# Designing a Minibinder Against a Thioredoxin Family Protein

Our target is a thioredoxin family protein from Bacillaceae, and the binder is a 74-residue minibinder.

Target sequence: MEPLLVHSLDELETFLASHETKAIYISQENCSVCHALWPQVHPLFEQASIPLAKVDATQVKEIAGKFLVFTVPTIIVLKGDREEIRESRFIQVAKLAEDLRRLSK

Starting binder, our first working design: QSRREIFLKVMELFRRGKEEEDDEYFEAVRKLIREAMKESGKEKEFQEAFAEAFPNNEMLSEEKFEKLLKKFLQ

Folding the sequences together gives this model.
Amino acid sequence: MEPLLVHSLDELETFLASHETKAIYISQENCSVCHALWPQVHPLFEQASIPLAKVDATQVKEIAGKFLVFTVPTIIVLKGDREEIRESRFIQVAKLAEDLRRLSK
Amino acid sequence: QSRREIFLKVMELFRRGKEEEDDEYFEAVRKLIREAMKESGKEKEFQEAFAEAFPNNEMLSEEKFEKLLKKFLQ
Repeated sequence: MEPLLVHSLDELETFLASHETKAIYISQENCSVCHALWPQVHPLFEQASIPLAKVDATQVKEIAGKFLVFTVPTIIVLKGDREEIRESRFIQVAKLAEDLRRLSK
Repeated sequence: QSRREIFLKVMELFRRGKEEEDDEYFEAVRKLIREAMKESGKEKEFQEAFAEAFPNNEMLSEEKFEKLLKKFLQ
């Protein structure tokens, strides 16, 4: 399934409420690492059939406080309200892929 | 247990998380903050202040984080 591009808090909250298992990729407009990493990350979630939202913390300012985000990029995988995976900054794509396989078990 | 003790511990862990680039320190920071803000009933207020302090293009600085925590823990 294709990632959702989130532009508002309302869209974020609707996305989070619509899925039991889901992920958010937290980025910023001026984060070149975030933009370079994105094409390496989103296919993993498409392959795992986990809904993924890309959220720009510049546009959705509330997200940093909601998830206590200290740096970008940050990816969070949730089951309900519980954080199952959180990776930040120097996200290791191979480790993330392995963690997603374990989560689907 | 006291707000000052929590403040000092959070700042120590945050500094270590930045220095060692270790997410476990940051996870400990999040846990302590959430517990303290829930206990004081200020979760929403803290989340809003945190969002205002979060930078547009880099990691949250120690200075900004310390200033924020002083409003809520001292």

Every structure and every binding effect in this talk is computed; none has been measured.

## Phe50 to Asn

The first design changes Phe50 to Asn, in the binder's helix 3. Its predicted affinity for the target is much lower than that of the working design, so Phe50 stays.

Look at what Phe50 does before the change. It packs against five target residues: Ala64, Gly65, Leu68, Val69 and Phe70. Asn50 gives up all that packing and keeps one side-chain hydrogen bond, to the backbone of the target's Ala64. Nearby, the binder's Ile33 also lets go of the target's Leu68. The likely reason is that a small polar side chain cannot replace a large greasy one on this mostly nonpolar patch.

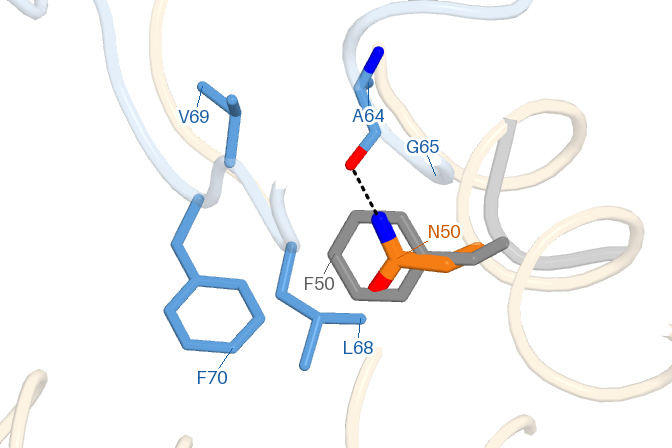
Phe50 to Asn, with the old side chain in gray, the new one in orange, and the target's Ala64, Gly65, Leu68, Val69 and Phe70 in blue. The close-ups each come from a single predicted structure, whose polar contacts are dashed; the text follows the consensus of the predictions, so the two can differ.

## Arg30 to Tyr with Phe54 to Ile

Now two changes together: Arg30 to Tyr in helix 2, and Phe54 to Ile in the loop after helix 3. Applied to this binder, the pair yields a much looser predicted binder of the target. The working design stands.

Arg30 starts with a side-chain hydrogen bond to the backbone of the target's Leu68, and it packs on the target's Leu68, Phe70 and Arg86. Tyr30 packs only on Leu68 and Gly65. Phe54 starts against the target's Ala64, Val69, Phe70 and Thr71; Ile54 touches Gln28, Thr71 and Val72 instead. The whole binder also shifts on the target, so we can't divide the blame. One plausible factor is that Tyr lacks Arg's positive charge and long reach.

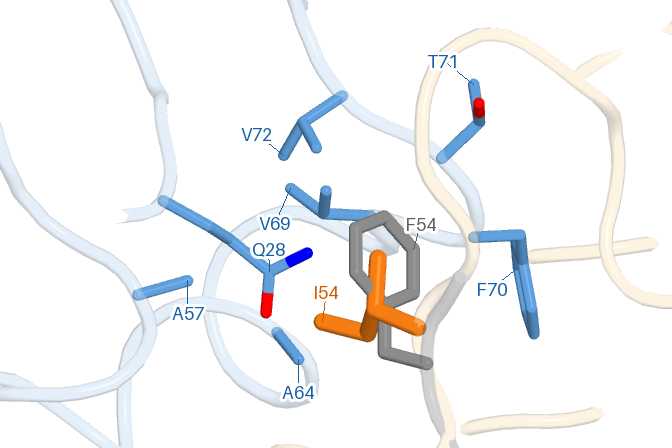
Phe54 to Ile, with the old binder laid onto the new pose, beside the target's Gln28, Ala57, Ala64, Val69, Phe70, Thr71 and Val72.

## Gln47 to Glu

Here Gln47, in helix 3, becomes Glu. Incorporating this change is not expected to alter affinity, and the working design carries on without it.

Gln47 rests against the target's Gly65, and Glu47 does the same. The two side chains are nearly the same size and differ mainly in charge. Gly65 has no side chain to respond to that charge, which probably explains why so little happens.

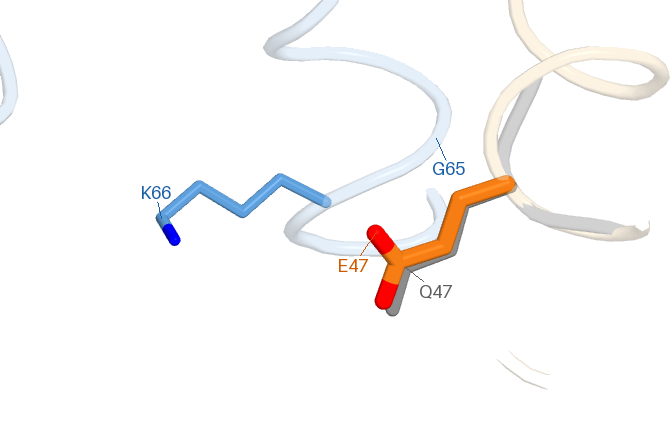
Gln47 to Glu, beside the target's Gly65 and Lys66.

## Arg30 to Gln with Met59 to Thr

We return to position 30, this time with a partner in the loop before helix 4: Arg30 to Gln and Met59 to Thr. Our calculations indicate that the pair strongly disfavors complex formation with the target. Both original residues stay.

Gln30 still packs on the target's Leu68, but it loses the hydrogen bond to that residue's backbone and the packing on Phe70 and Arg86. Met59 had been packing on the target's Phe70 and Thr71; Thr59 keeps Thr71, adds a hydrogen bond to it, and loses Phe70. Notice that Arg30 sits near a like charge, the target's Arg86, and removing that charge brings no visible benefit here. Both new side chains are shorter, so lost packing is a fair guess at the cause, but the two changes can't be separated.

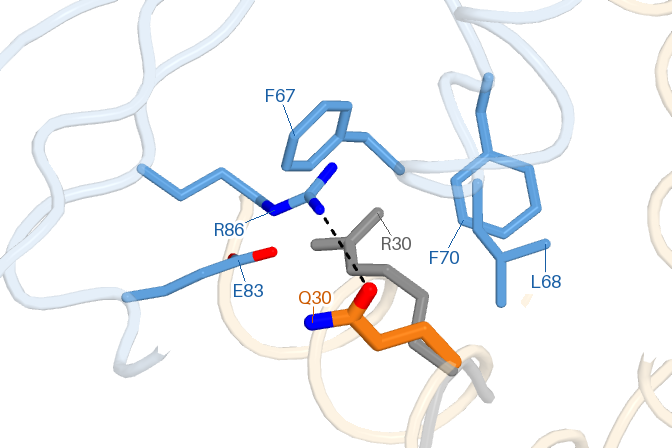
Arg30 to Gln, beside the target's Phe67, Leu68, Phe70, Glu83 and Arg86.

## Phe14 to Val

Next, Phe14 in helix 1 becomes Val. This variant's predicted affinity for the target is lower than the working design's, so Phe14 remains.

Phe14 has one job at the interface, packing on the target's Phe70. Val14 has no steady contact with the target at all. The binder's Met59 loses its hold on Phe70 too, and Phe54 loses Val69. Val is greasy but much smaller than Phe, so it presumably leaves Phe70 less well covered.

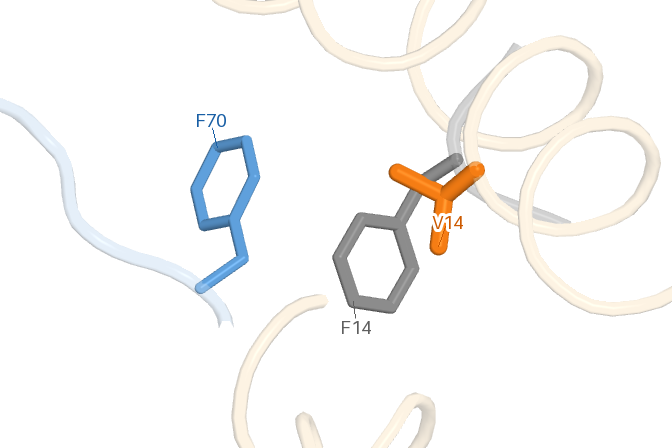
Phe14 to Val, beside the target's Phe70.

## Asp23 to Ser

At the start of helix 2, Asp23 becomes Ser. Applied to this binder, the change yields a predicted binder equivalent to the working design, which we keep as it is.

Asp23 makes no favorable contact with the target; it merely sits near a like charge, the target's Glu87. Ser23 removes that charge but finds no steady contact of its own. The binder's Asn56 also loses its backbone hydrogen bond to the target's Gln28. Perhaps the mild repulsion was simply too weak for its removal to matter.

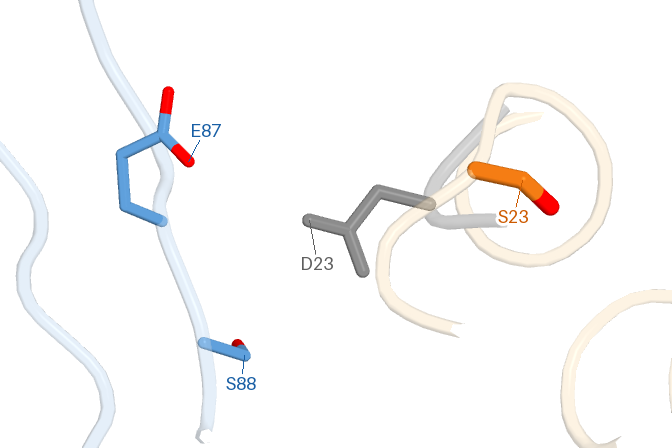
Asp23 to Ser, beside the target's Glu87 and Ser88.

## Asp23 to Glu

Same position, different replacement: Asp23 to Glu. Incorporating this change is predicted to boost affinity, so Glu23 joins the working design and is carried forward.

Glu keeps the negative charge and is one carbon longer. Where Asp23 only sat near the target's Glu87, Glu23 packs on the target's Arg86 and hydrogen-bonds to Ser88. The neighboring loop rearranges as well: the binder's Glu58 gains backbone hydrogen bonds to the target's Gln28 and Thr71, while Asn56 and Asn57 lose theirs to Gln28. The simplest reading is that the extra length lets an acid reach a basic partner.

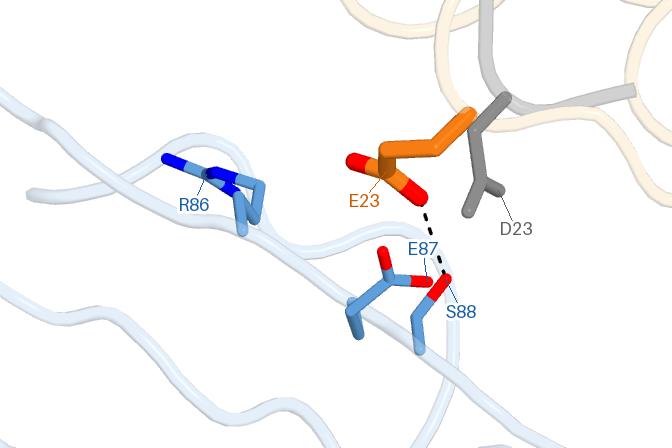
Asp23 to Glu, beside the target's Arg86, Glu87 and Ser88.

## Glu58 to Met

With Glu23 in place, we turn to the loop, where Glu58 becomes Met. Our calculations indicate that this is neutral toward complex formation with the target. Glu58 stays.

The charged side chain of Glu58 forms a salt bridge with the target's Arg89, and Met58 cannot. Yet Met58 keeps the rest: backbone hydrogen bonds to the target's Gln28, Thr71 and Val72, and packing on Cys31 and Val72. It seems that the backbone and the packing matter more here than the salt bridge.

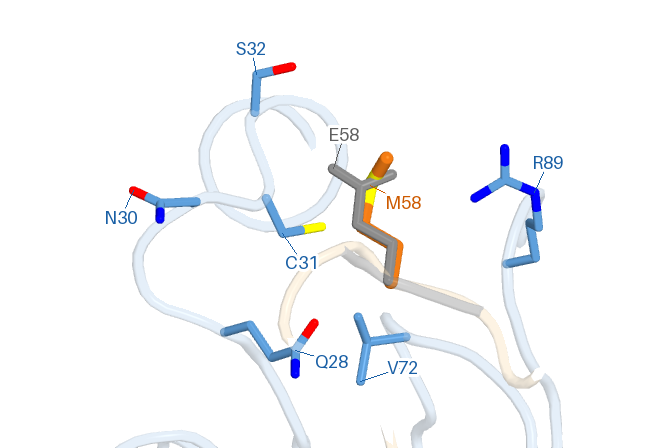
Glu58 to Met, beside the target's Gln28, Asn30, Cys31, Ser32, Val72 and Arg89.

## Arg34 to Gln

Now Arg34, in helix 2, becomes Gln. The predicted affinity for the target is similar to the working design's, and Arg34 is kept.

In the working design, Arg34 packs on the target's Leu68 and lies close to a like charge, Arg86. Gln34 is neutral and still packs on Leu68. The preserved contact probably accounts for the flat result.

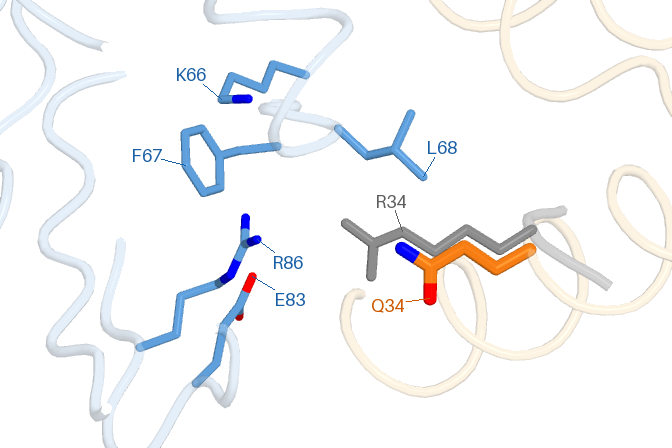
Arg34 to Gln, beside the target's Lys66, Phe67, Leu68, Glu83 and Arg86.

## Glu23 to Gly with Phe46 to Tyr

This design pairs Glu23 to Gly, in helix 2, with Phe46 to Tyr, in helix 3. Applied to this binder, the two changes yield a much looser predicted binder of the target. Neither is carried forward.

Gly23 has no side chain, so the contacts with the target's Arg86 and Ser88 vanish. Phe46 had packed on the target's Leu68, while Tyr46 has no steady contact with the target. Phe50, though unchanged, loses its packing on the target's Ala64 and Val69. Lost contacts at both sites fit the drop, but nothing here tells us how much each one costs.

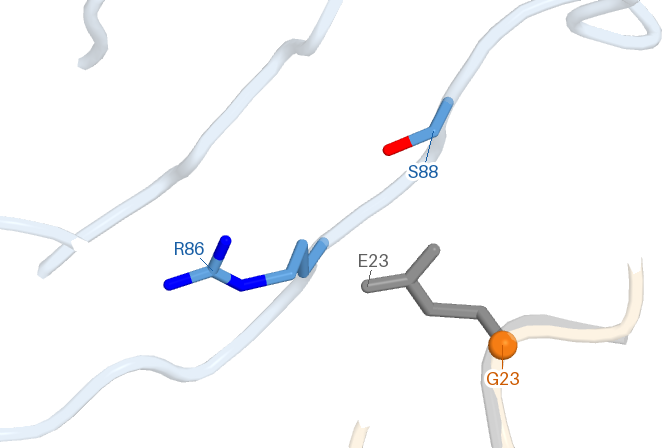
Glu23 to Gly, beside the target's Arg86 and Ser88.

## Phe50 to Tyr

Back to position 50, now with a gentler-looking swap, Phe50 to Tyr. Incorporating it is predicted to reduce affinity by a large margin. Phe50 stays.

This one should make you pause. Tyr50 keeps packing on all five target residues, Ala64, Gly65, Leu68, Val69 and Phe70, and even adds a side-chain hydrogen bond to the backbone of Val69. There are small losses elsewhere: the binder's Phe54 leaves the target's Thr71, Leu60 leaves Phe70, and Glu58 drops its salt bridge with Arg89. The contacts don't account for so large a drop. A polar hydroxyl placed in a greasy pocket may be part of the cost.

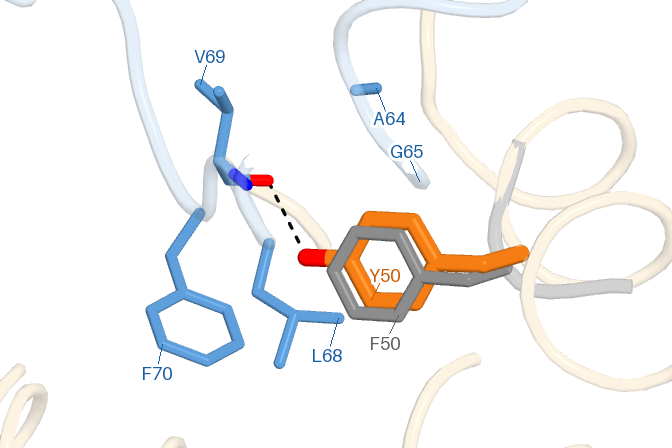
Phe50 to Tyr, beside the target's Ala64, Gly65, Leu68, Val69 and Phe70.

## Glu23 to Gln with Gln47 to Arg

The next design combines Glu23 to Gln with Gln47 to Arg. Our calculations indicate that the pair disfavors complex formation with the target. The working design is unchanged.

Gln23 packs on the target's Ser88 but loses both its hydrogen bond to that residue and its packing on Arg86. Arg47 rests on the target's Gly65, just as Gln47 did. Gln is about as long as Glu but uncharged, so the missing attraction to Arg86 may contribute. Still, the new positive charge at position 47 came along too and can't be cleared.

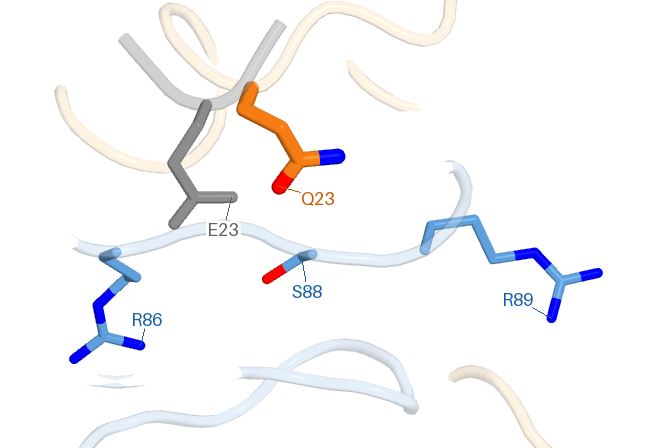
Glu23 to Gln, beside the target's Arg86, Ser88 and Arg89.

## Glu58 to Thr with Leu60 to Met

Two loop changes now: Glu58 to Thr and Leu60 to Met. This variant's predicted affinity for the target is higher than the working design's. Both changes are carried forward, alongside Glu23.

Thr58 keeps the backbone hydrogen bonds to the target's Gln28, Thr71 and Val72, and the packing on Cys31 and Val72. It gives up the salt bridge with the target's Arg89. Met60 matches Leu60 contact for contact, with backbone hydrogen bonding to the target's Phe70 and packing on it. So the contacts show one loss and no gain, and they don't explain the improvement. Nor can we say which change is responsible.

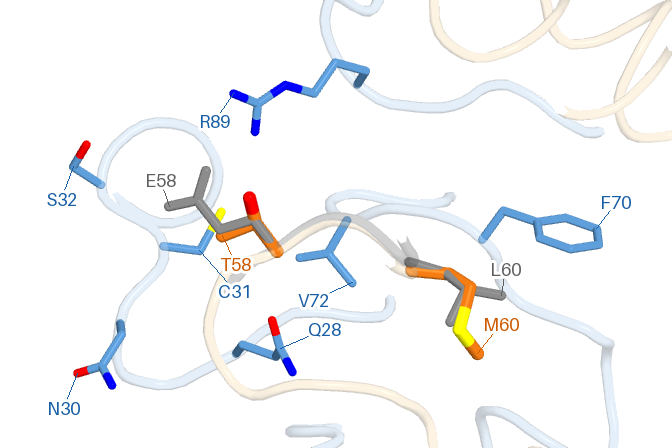
Glu58 to Thr and Leu60 to Met, beside the target's Gln28, Asn30, Cys31, Ser32, Phe70, Val72 and Arg89.

## Phe26 to Trp with Gln47 to Glu

On the updated working design, Phe26 in helix 2 becomes Trp, and Gln47 becomes Glu. Applied together, they yield a predicted binder equivalent to the working design, which we keep.

Phe26 packs on the target's Phe70, and so does Trp26. Glu47 sits on the target's Gly65, as Gln47 did. One large aromatic replaces another, which is probably why the contact survives.

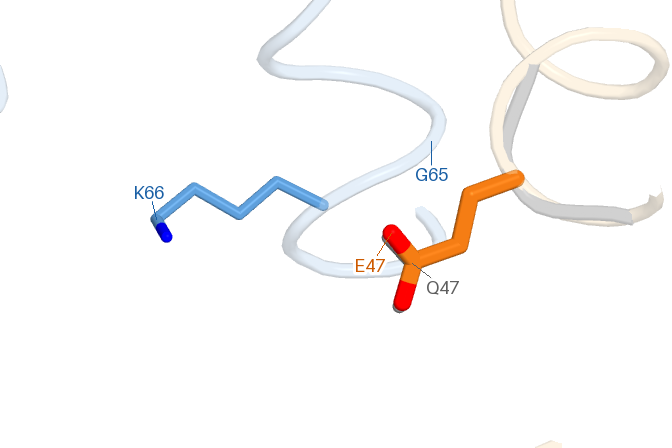
Gln47 to Glu, made here together with Phe26 to Trp, beside the target's Gly65 and Lys66.

## Gln47 to Glu with Asn56 to Gly

Gln47 to Glu appears again, now with Asn56 to Gly in the loop. Incorporating both is not expected to alter affinity, and neither is adopted.

Glu47 keeps its place on the target's Gly65. Asn56 only grazes the target near Gln28, Asn30 and Thr58, so Gly56 has little side-chain contact to lose. Backbone hydrogen bonds to the target's Gln28 do trade places: the binder's Asn57 gains one, while Pro55 and Thr58 lose theirs. That exchange may roughly balance out.

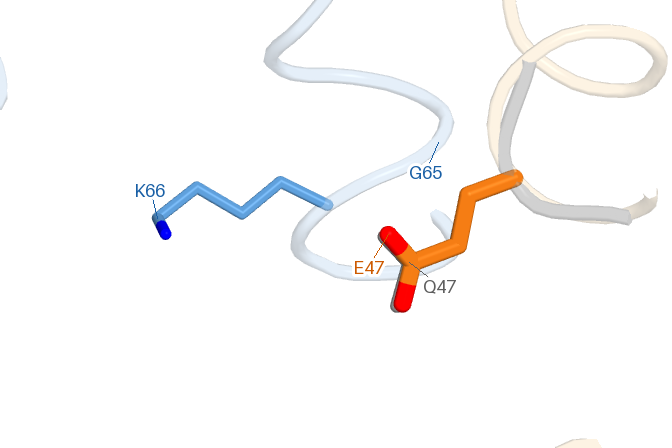
Gln47 to Glu, made here together with Asn56 to Gly, beside the target's Gly65 and Lys66.

## Leu8 to Glu with Thr58 to Glu

This design changes Leu8 to Glu in helix 1 and returns position 58 from Thr to Glu. Our calculations indicate that the pair is neutral toward complex formation with the target. Leu8 and Thr58 stay.

Position 8 has no steady contact with the target before or after. Glu58 regains the salt bridge with the target's Arg89 and keeps the loop's other contacts, yet no predicted gain follows. A salt bridge at a protein surface often adds little, because both charges must give up water.

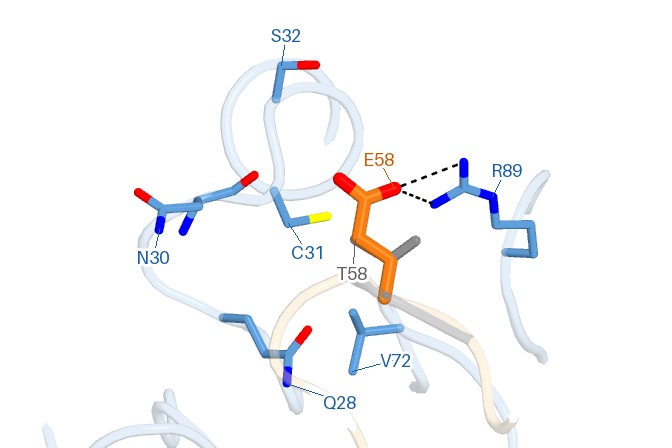
Thr58 to Glu, beside the target's Gln28, Asn30, Cys31, Ser32, Val72 and Arg89.

## Phe26 to Trp

Here Phe26 to Trp stands alone. The predicted affinity for the target is similar to the working design's, and Phe26 is retained.

Trp26 again packs on the target's Phe70. Elsewhere, the binder's Arg34 picks up a salt bridge with the target's Glu83, without a predicted benefit. Either aromatic seems to offer Phe70 enough greasy surface.

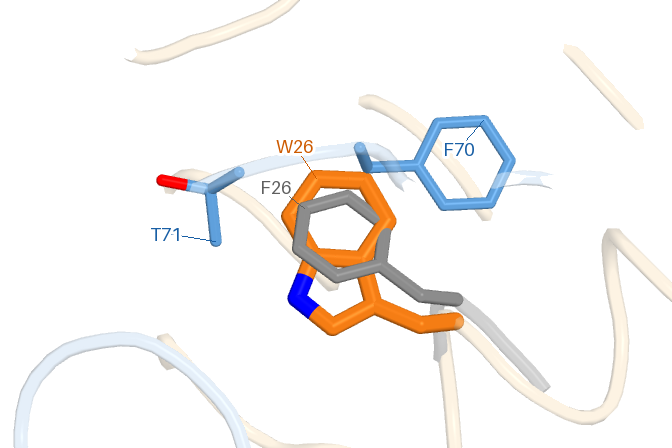
Phe26 to Trp, beside the target's Phe70 and Thr71.

## Gln47 to Glu with Thr58 to Glu

Finally, Gln47 to Glu is combined with Thr58 to Glu. Together they yield a predicted binder equivalent to the working design, and neither is kept.

Glu47 still rests on the target's Gly65, and Glu58 again forms the salt bridge with the target's Arg89 while holding its backbone bonds. The familiar contacts persist, and the added charge seems to bring little.

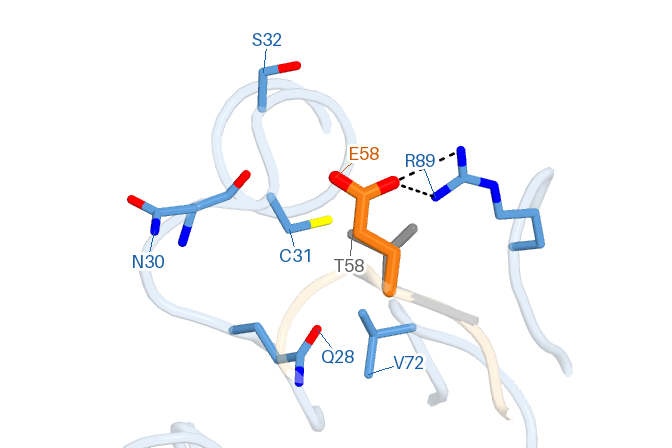
Thr58 to Glu, made here together with Gln47 to Glu, beside the target's Gln28, Asn30, Cys31, Ser32, Val72 and Arg89.

## The best design

That was the last design. The best is the starting binder with three changes, Asp23 to Glu, Glu58 to Thr and Leu60 to Met, and it is predicted to bind more tightly than the start.

Final binder sequence: QSRREIFLKVMELFRRGKEEEDEEYFEAVRKLIREAMKESGKEKEFQEAFAEAFPNNTMMSEEKFEKLLKKFLQ

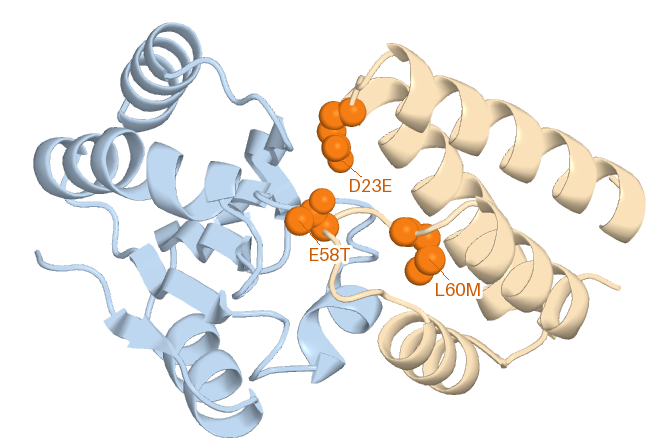
The whole final complex, with the target in pale blue, the binder in pale orange, and the side chains that differ from the start as orange spheres.

## What this target wants from a binder

The predictions favor a greasy, aromatic face against the target's Leu68 to Phe70 stretch. Position 50 matters most clearly: keep Phe, since both Asn and Tyr cost a great deal. Position 14 also wants Phe rather than the smaller Val, while position 26 accepts Phe or Trp. Phe46 and Phe54 look worth keeping, though each was changed only alongside something else.

At position 30, keep Arg, which hydrogen-bonds to the backbone of the target's Leu68. Tyr and Gln both came with large losses, but always with a second change. At position 23, the predictions favor Glu, which is long enough to meet the target's Arg86 and Ser88. Asp and Ser are weaker choices, and Gln and Gly appeared only in losing pairs.

In the loop, protect the backbone hydrogen bonds from positions 58 and 60 to the target's Val72 and Phe70. The side chain at 58 is flexible: Glu and Met score alike in one background, Thr and Glu in another, so don't count on a salt bridge to Arg89. That hints that Met60 brings much of the loop's gain, but it was never tested alone.

Position 47 tolerates Gln or Glu, with Arg unresolved, and position 34 tolerates Arg or Gln. Above all, avoid shrinking the aromatics or adding polar groups where Phe50 sits.